User: The target is a bacterial PemK/MazF family toxin from a type II toxin-antitoxin system, and the binder is a nanobody.

Target: MNRGEVWWAQLPGLKGRRPVLLLTRTAVIGYRTSVTVAPLTRTIREIRSHVRLGANDGVPKESAVNLDDLQTIAKKRLVRHVTTLSRSRMQQVDEAIRFALALPPFQKDAP

Starting nanobody: EVQLVESGGGVVQPGGSLRLSCAASGFAISDDDMYWYRQAAGIERELIASISILGEIAYVKSVKGRFTISRDNSENTMYLQMNSLRAEDTGLYYCAKIDFDNFDYRGRNPKSMDYWGQGTLVTVSS

Co-folded model of the target and the binder:
Amino acid sequence: MNRGEVWWAQLPGLKGRRPVLLLTRTAVIGYRTSVTVAPLTRTIREIRSHVRLGANDGVPKESAVNLDDLQTIAKKRLVRHVTTLSRSRMQQVDEAIRFALALPPFQKDAP
Amino acid sequence: EVQLVESGGGVVQPGGSLRLSCAASGFAISDDDMYWYRQAAGIERELIASISILGEIAYVKSVKGRFTISRDNSENTMYLQMNSLRAEDTGLYYCAKIDFDNFDYRGRNPKSMDYWGQGTLVTVSS
Repeated sequence: MNRGEVWWAQLPGLKGRRPVLLLTRTAVIGYRTSVTVAPLTRTIREIRSHVRLGANDGVPKESAVNLDDLQTIAKKRLVRHVTTLSRSRMQQVDEAIRFALALPPFQKDAP
Repeated sequence: EVQLVESGGGVVQPGGSLRLSCAASGFAISDDDMYWYRQAAGIERELIASISILGEIAYVKSVKGRFTISRDNSENTMYLQMNSLRAEDTGLYYCAKIDFDNFDYRGRNPKSMDYWGQGTLVTVSS
């Protein structure tokens, strides 16, 4: 179980299942009972806090990762692995998180 | 082949009890989320109860405290114990499940279910 994996999450109550992107840094996942995730949505919008995923990413239907909706869930709720996002996709996810949380952009060449 | 077969429906007086069964084949009932739905005449099927792959149980408000969902993994069967039945509980009762490979996750509405049983009729009348 690593950061950048998409899993089916079993949500509490009558909410059912939803795919989520695992965002907790890999080094600590094994020691924690909870993880931070972002849900996938079938509602595709052109906004900077979403990252589109499709068949090339290993998701059978077009979806978007919603980085405006970061959640902490129990790790046991991740019941089935779907796919692992590429490094390139995770760079897009990182930028979407920075936008969603009003963080400074990554400054590769800044003094 | 995934199949779901409901049984145990019948005619009962108000305040009575029935126990419905959902016999599953083609998959292990413990490996998936299972749902009970009901349908009154002229109304869309409505979710009433669920048991998750994690064993978590949930009910809608109209049946909570009166209905009990359970499963017997050795018999590959899910149950719905219905107590204190009311006229408004009359309808066809279905068990259902979603295929994990179906990436249609727009909530737990009836259109999201991939497999249904044939239904068993419950009639509550005086």

Where do they meet?

Reply: The site spans target strands carrying W8, Q10, R17, P19, V79 and R80, the loop from L11 to G16, loops around R42 and K61, and R77 on a helix. Numbering is sequential along each chain, not an antibody scheme. All structures and binding outcomes here are computed rather than measured. Each step is compared with the template, the best design so far.

User: What does Y105K do in CDR3?

Reply: Y105K is predicted to destabilize the complex. The tyrosine lies against target W8, R18, P19, L40, T41 and R42 and hydrogen-bonds to S63. The lysine variant cannot be placed reliably; a positive charge probably suits those arginines poorly.

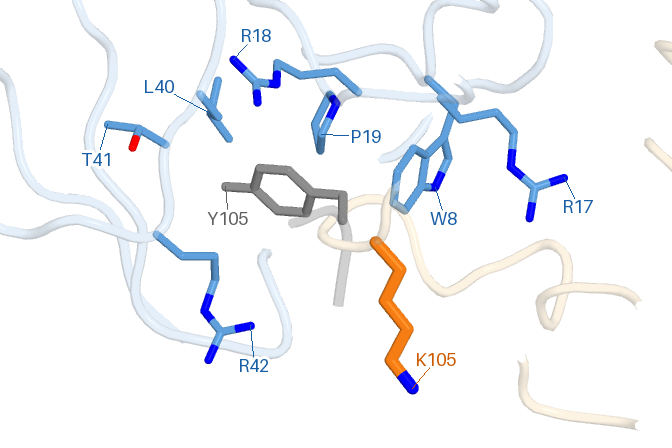
Y105K overlaid on the earlier pose near target W8, R18 and R42, with the old side chain gray, the new one orange and target residues blue. The close-ups each come from a single predicted structure, whose polar contacts are dashed; the text goes by what most predictions agree on, which may be fewer bonds.

User: And L54N in CDR2?

Reply: L54N is expected to hurt. Leucine touches target Q10, R77 and V79, a partly nonpolar surface that a polar amide may cover less well. The variant's binding geometry is uncertain.

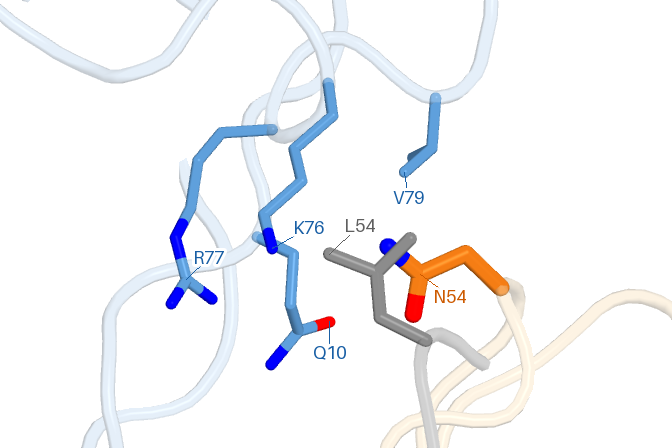
L54N beside target Q10, R77 and V79.

User: What about F100Q in CDR3?

Reply: F100Q is predicted to be deleterious. Phenylalanine nestles among target W8, R17, V79 and R80, with a backbone hydrogen bond to W8. No dependable arrangement emerges for glutamine, which plausibly lacks the broad face this patch needs.

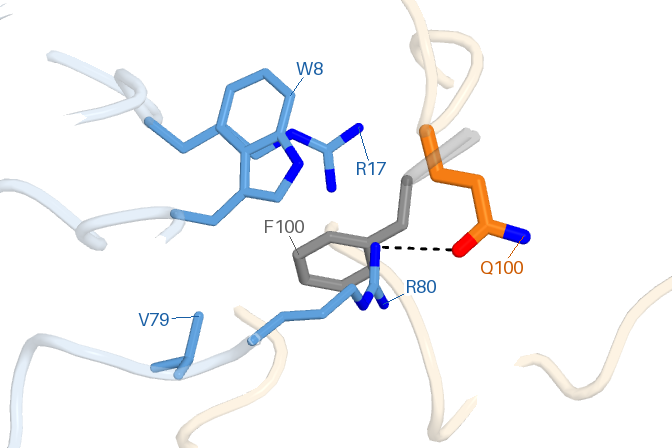
F100Q among target W8, R17, V79 and R80.

User: How does Y105M fare?

Reply: Y105M is also expected to hurt, and leaves the pose unresolved. Methionine is uncharged, so losing tyrosine's ring and hydroxyl is a likelier explanation for both substitutions here than charge alone.

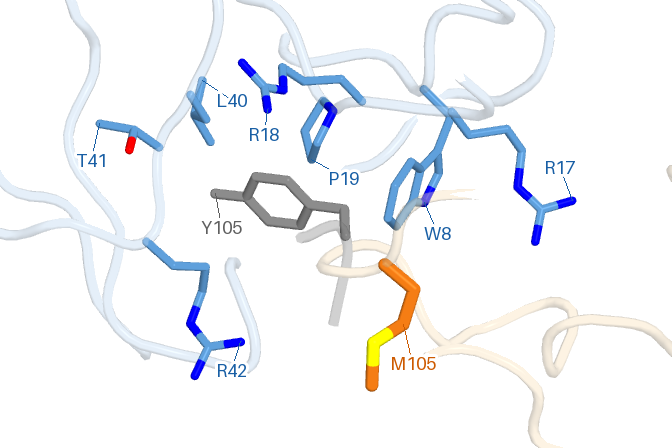
Y105M overlaid on the earlier pose near target W8, P19 and R42.

User: What happens with G107P in CDR3?

Reply: G107P is predicted to stabilize the complex and enters the template. Glycine has no lasting contact, whereas proline rests against target L14, K15 and G16 and may stiffen CDR3. Nearby, binder Y105 shifts its packing from target R18 to G16, binder R108 leaves target L14, and binder I98 loses a backbone hydrogen bond to target R17.

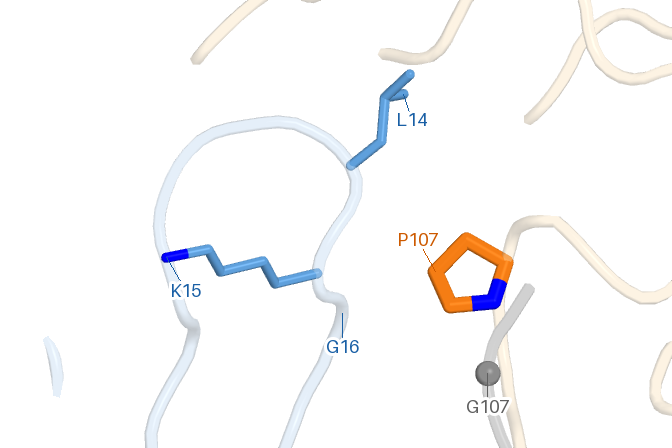
G107P beside target L14, K15 and G16, with the old binder overlaid on the new pose.

User: And P107E?

Reply: P107E is predicted to be deleterious, so proline stays. Glutamate touches the same residues and adds hydrogen bonds to the backbone of target K15 and G16, while binder I53 loses contact with target Q10. Proline's advantage over both glycine and glutamate suggests that its rigidity matters.

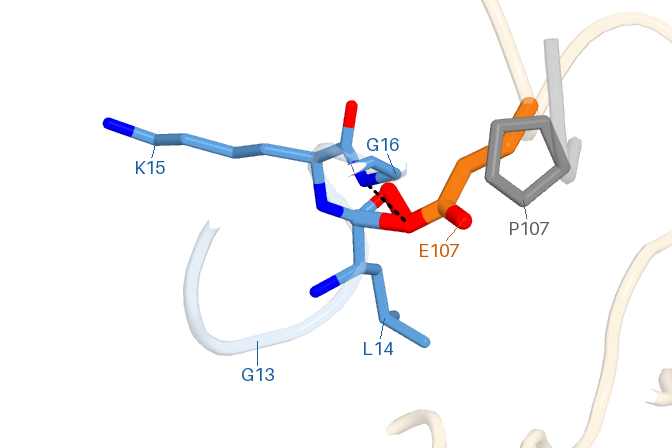
P107E along target G13, L14, K15 and G16.

User: What about D32E/A58S, in CDR1 and CDR2?

Reply: D32E/A58S is expected to hurt. Binder position 32 loses its salt bridge to target R17. Serine keeps alanine's contacts with target G13 and L14 and hydrogen-bonds to the G13 backbone. The lost bridge is a plausible cause, but neither substitution is tested alone.

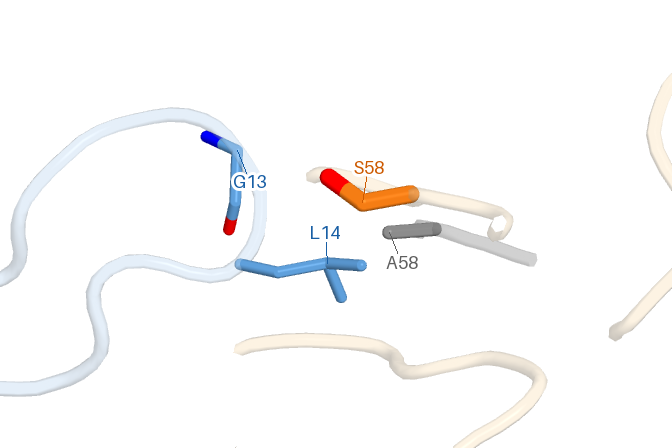
A58S beside target G13 and L14.

User: What does S52N do in CDR2?

Reply: S52N is predicted to be beneficial and is carried forward. Serine and asparagine both lie against target Q10. The larger amide may fit that glutamine better, though the contacts show no clear reason.

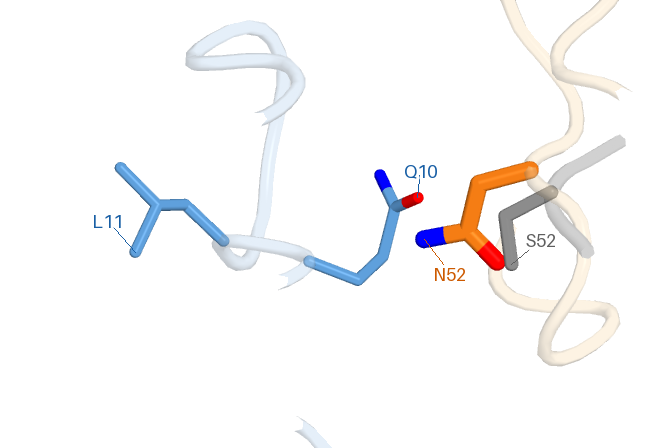
S52N near target Q10 and L11.

User: And N52A?

Reply: N52A is predicted to destabilize the complex. Alanine still touches target Q10, which gains hydrogen bonds from binder I53, L54 and E56 but loses one from binder D33. Binder F100 also parts from target V79. Extra hydrogen bonds need not make a better interface, and asparagine stays.

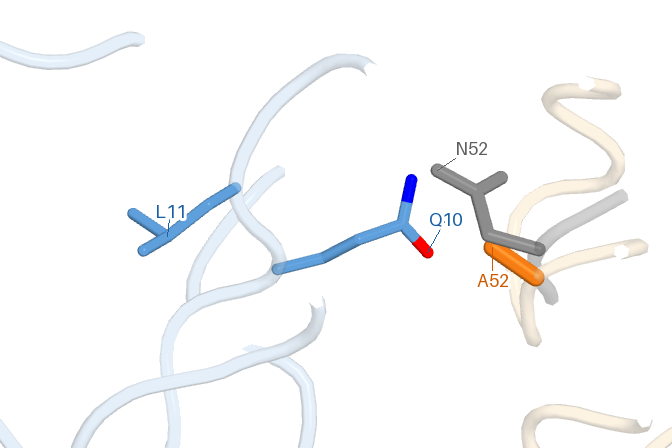
N52A near target Q10 and L11.

User: How about D99S in CDR3?

Reply: D99S is predicted to be neutral, leaving the template unchanged. Either side chain only grazes target R17, and losing binder F100's backbone hydrogen bond to that arginine has no evident cost.

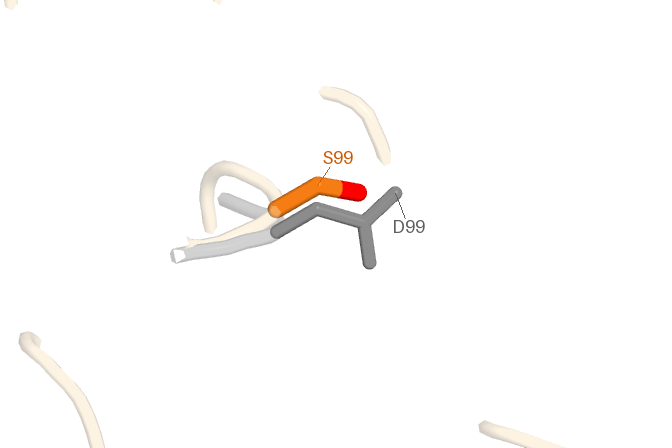
D99S, with no target residue close enough to draw.

User: What does L54N/F103W do?

Reply: L54N/F103W is expected to make little difference and is not kept. Asparagine gives up most of leucine's packing. In CDR3, tryptophan retains phenylalanine's contacts, including target W8, P19, V59 and P60, and adds V82 and a hydrogen bond to S63. Since L54N alone is unfavorable on the starting template, tryptophan may be compensating, but F103W is never isolated.

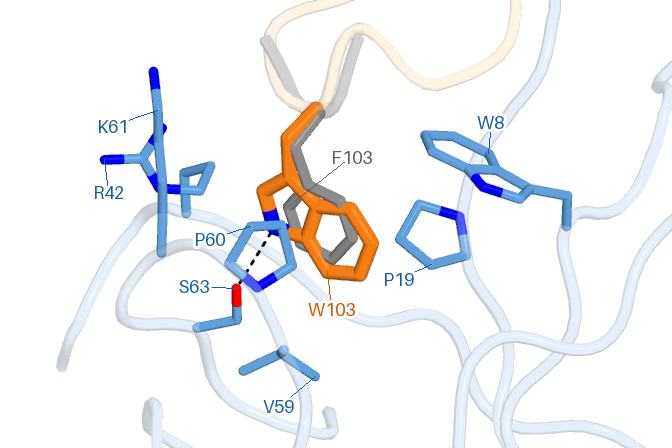
F103W among target W8, P19, V59, P60 and S63.

User: And D33N in CDR1?

Reply: For D33N the prediction is neutral, so aspartate remains. The amide keeps the hydrogen bond to target Q10 but loses the salt bridge to R17, and binder P107 slips off target L14. This charge appears dispensable.

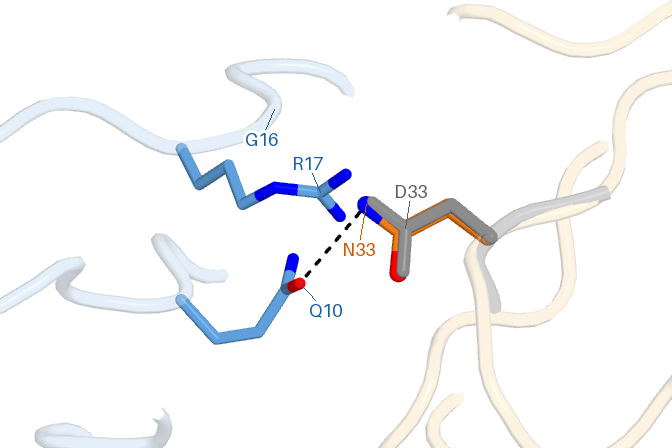
D33N near target Q10, G16 and R17.

User: What about Y59F in CDR2?

Reply: Y59F is expected neither to help nor to hurt, and is not adopted. Both rings merely brush target L14, so the hydroxyl probably contributes little.

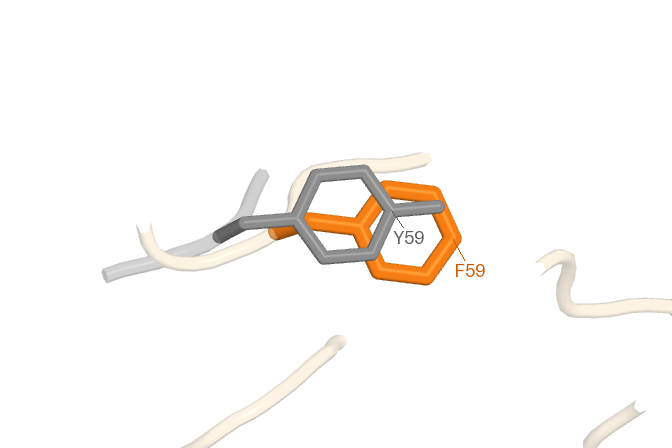
Y59F, with no target residue near enough to show.

User: How does E56Y/D104E fare?

Reply: E56Y/D104E is predicted to destabilize the complex severely. In the template, E56 in CDR2 forms a salt bridge with target R77, and D104 in CDR3 pairs with target R42 and K61. The variant has no trustworthy pose. Tyrosine removes one charge and the longer glutamate may misplace the other, but their shares cannot be separated.

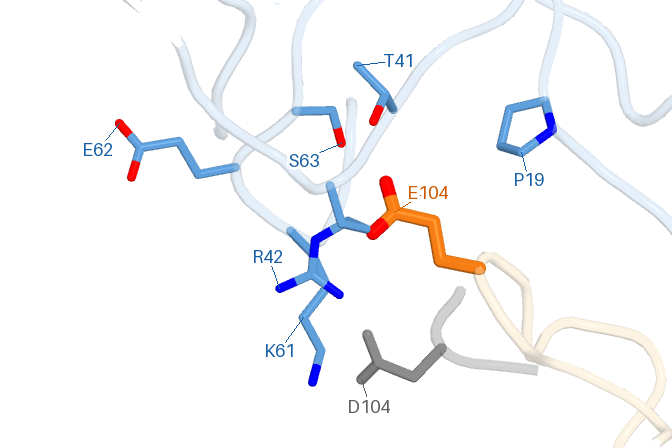
D104E overlaid on the earlier pose near target R42, K61 and S63.

User: And I98S/D101N in CDR3?

Reply: I98S/D101N is expected to help, and both substitutions join the template. Binder position 98 hardly reaches target R17 before or after. Position 101 trades a salt bridge with target R80 for a hydrogen bond to target W8. That trade may seat the loop better, although either substitution could be responsible.

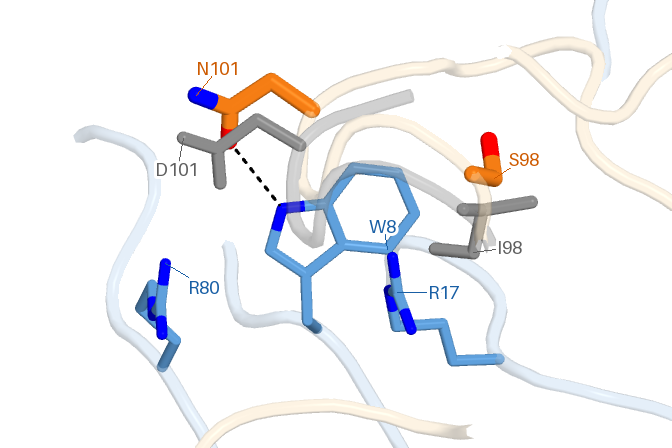
I98S/D101N near target W8, R17 and R80.

User: What does F103I do?

Reply: F103I is predicted to be neutral, so phenylalanine stays. Isoleucine still meets target W8 and P19, while exchanging V59 and P60 for R42 and K61. This patch seems to accept different hydrophobic shapes.

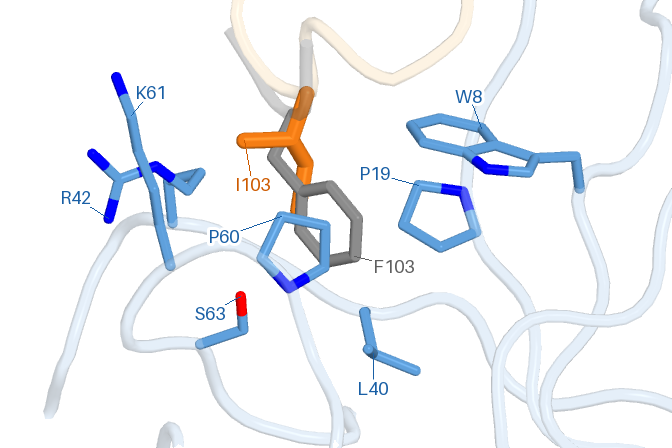
F103I among target W8, P19, R42 and K61.

User: How about I53N in CDR2?

Reply: I53N is predicted to be deleterious. Isoleucine sits against target Q10 and V79, which asparagine scarcely reaches. Lost nonpolar contact with the valine is the likely cost.

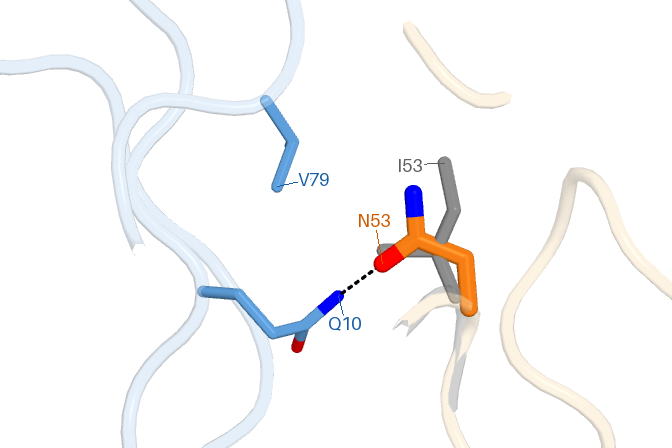
I53N beside target Q10 and V79.

User: And F100N?

Reply: F100N is expected to hurt. The ring's packing against target W8, R17 and R80 gives way to a backbone hydrogen bond to R80. Binder Y105 gains a backbone hydrogen bond with target R17, but binder N101 loses its bond to target W8, and binder D104 its bridge to target K61. As with glutamine, an amide seems a poor replacement for the ring.

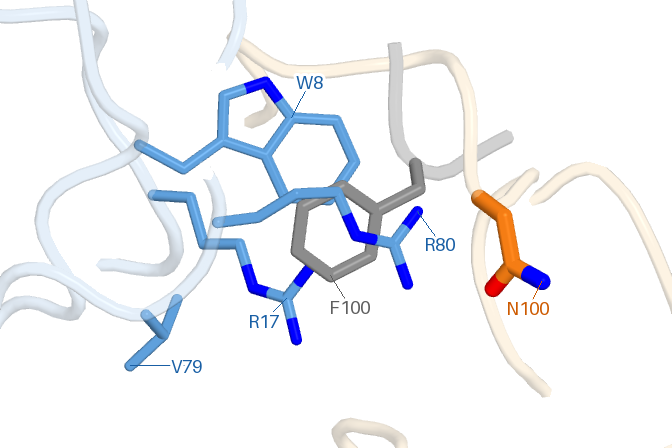
F100N among target W8, R17, V79 and R80.

User: Which design ranks best overall?

Reply: The one carrying S52N/I98S/D101N/G107P. It is predicted to bind far better than the start, with moderate confidence in its modelled interface.

Its sequence: EVQLVESGGGVVQPGGSLRLSCAASGFAISDDDMYWYRQAAGIERELIASINILGEIAYVKSVKGRFTISRDNSENTMYLQMNSLRAEDTGLYYCAKSDFNNFDYRPRNPKSMDYWGQGTLVTVSS

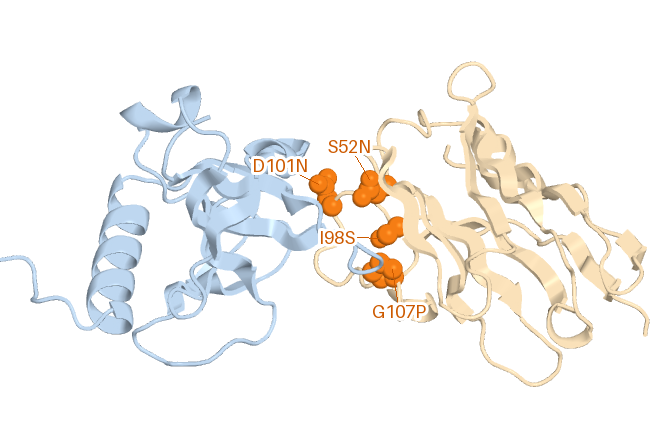
The final complex, with the target pale blue, the binder pale orange and the side chains that differ from the start as orange spheres.

User: What does this target want from a binder?

Reply: The predictions favor hydrophobic contacts on the target's strands: an aromatic ring at binder position 100 against target W8, R17 and R80, aliphatic side chains at binder 53 and 54 over target V79, and a sizeable hydrophobe at binder 103 by target W8 and P19. They also favor proline at binder 107 against the target's L14 to G16 loop, asparagine at binder 52 beside target Q10, and the binder's S98 and N101 as a pair. Tyrosine is preferred at binder 105, though compared only in the starting design.

Around this core, the models favor keeping the binder's acids D32, E56 and D104, which face target R17, R77, and R42 with K61, respectively; that evidence comes from paired substitutions. They disfavor swapping hydrophobic contacts for polar amides, or giving up the proline merely to gain hydrogen bonds.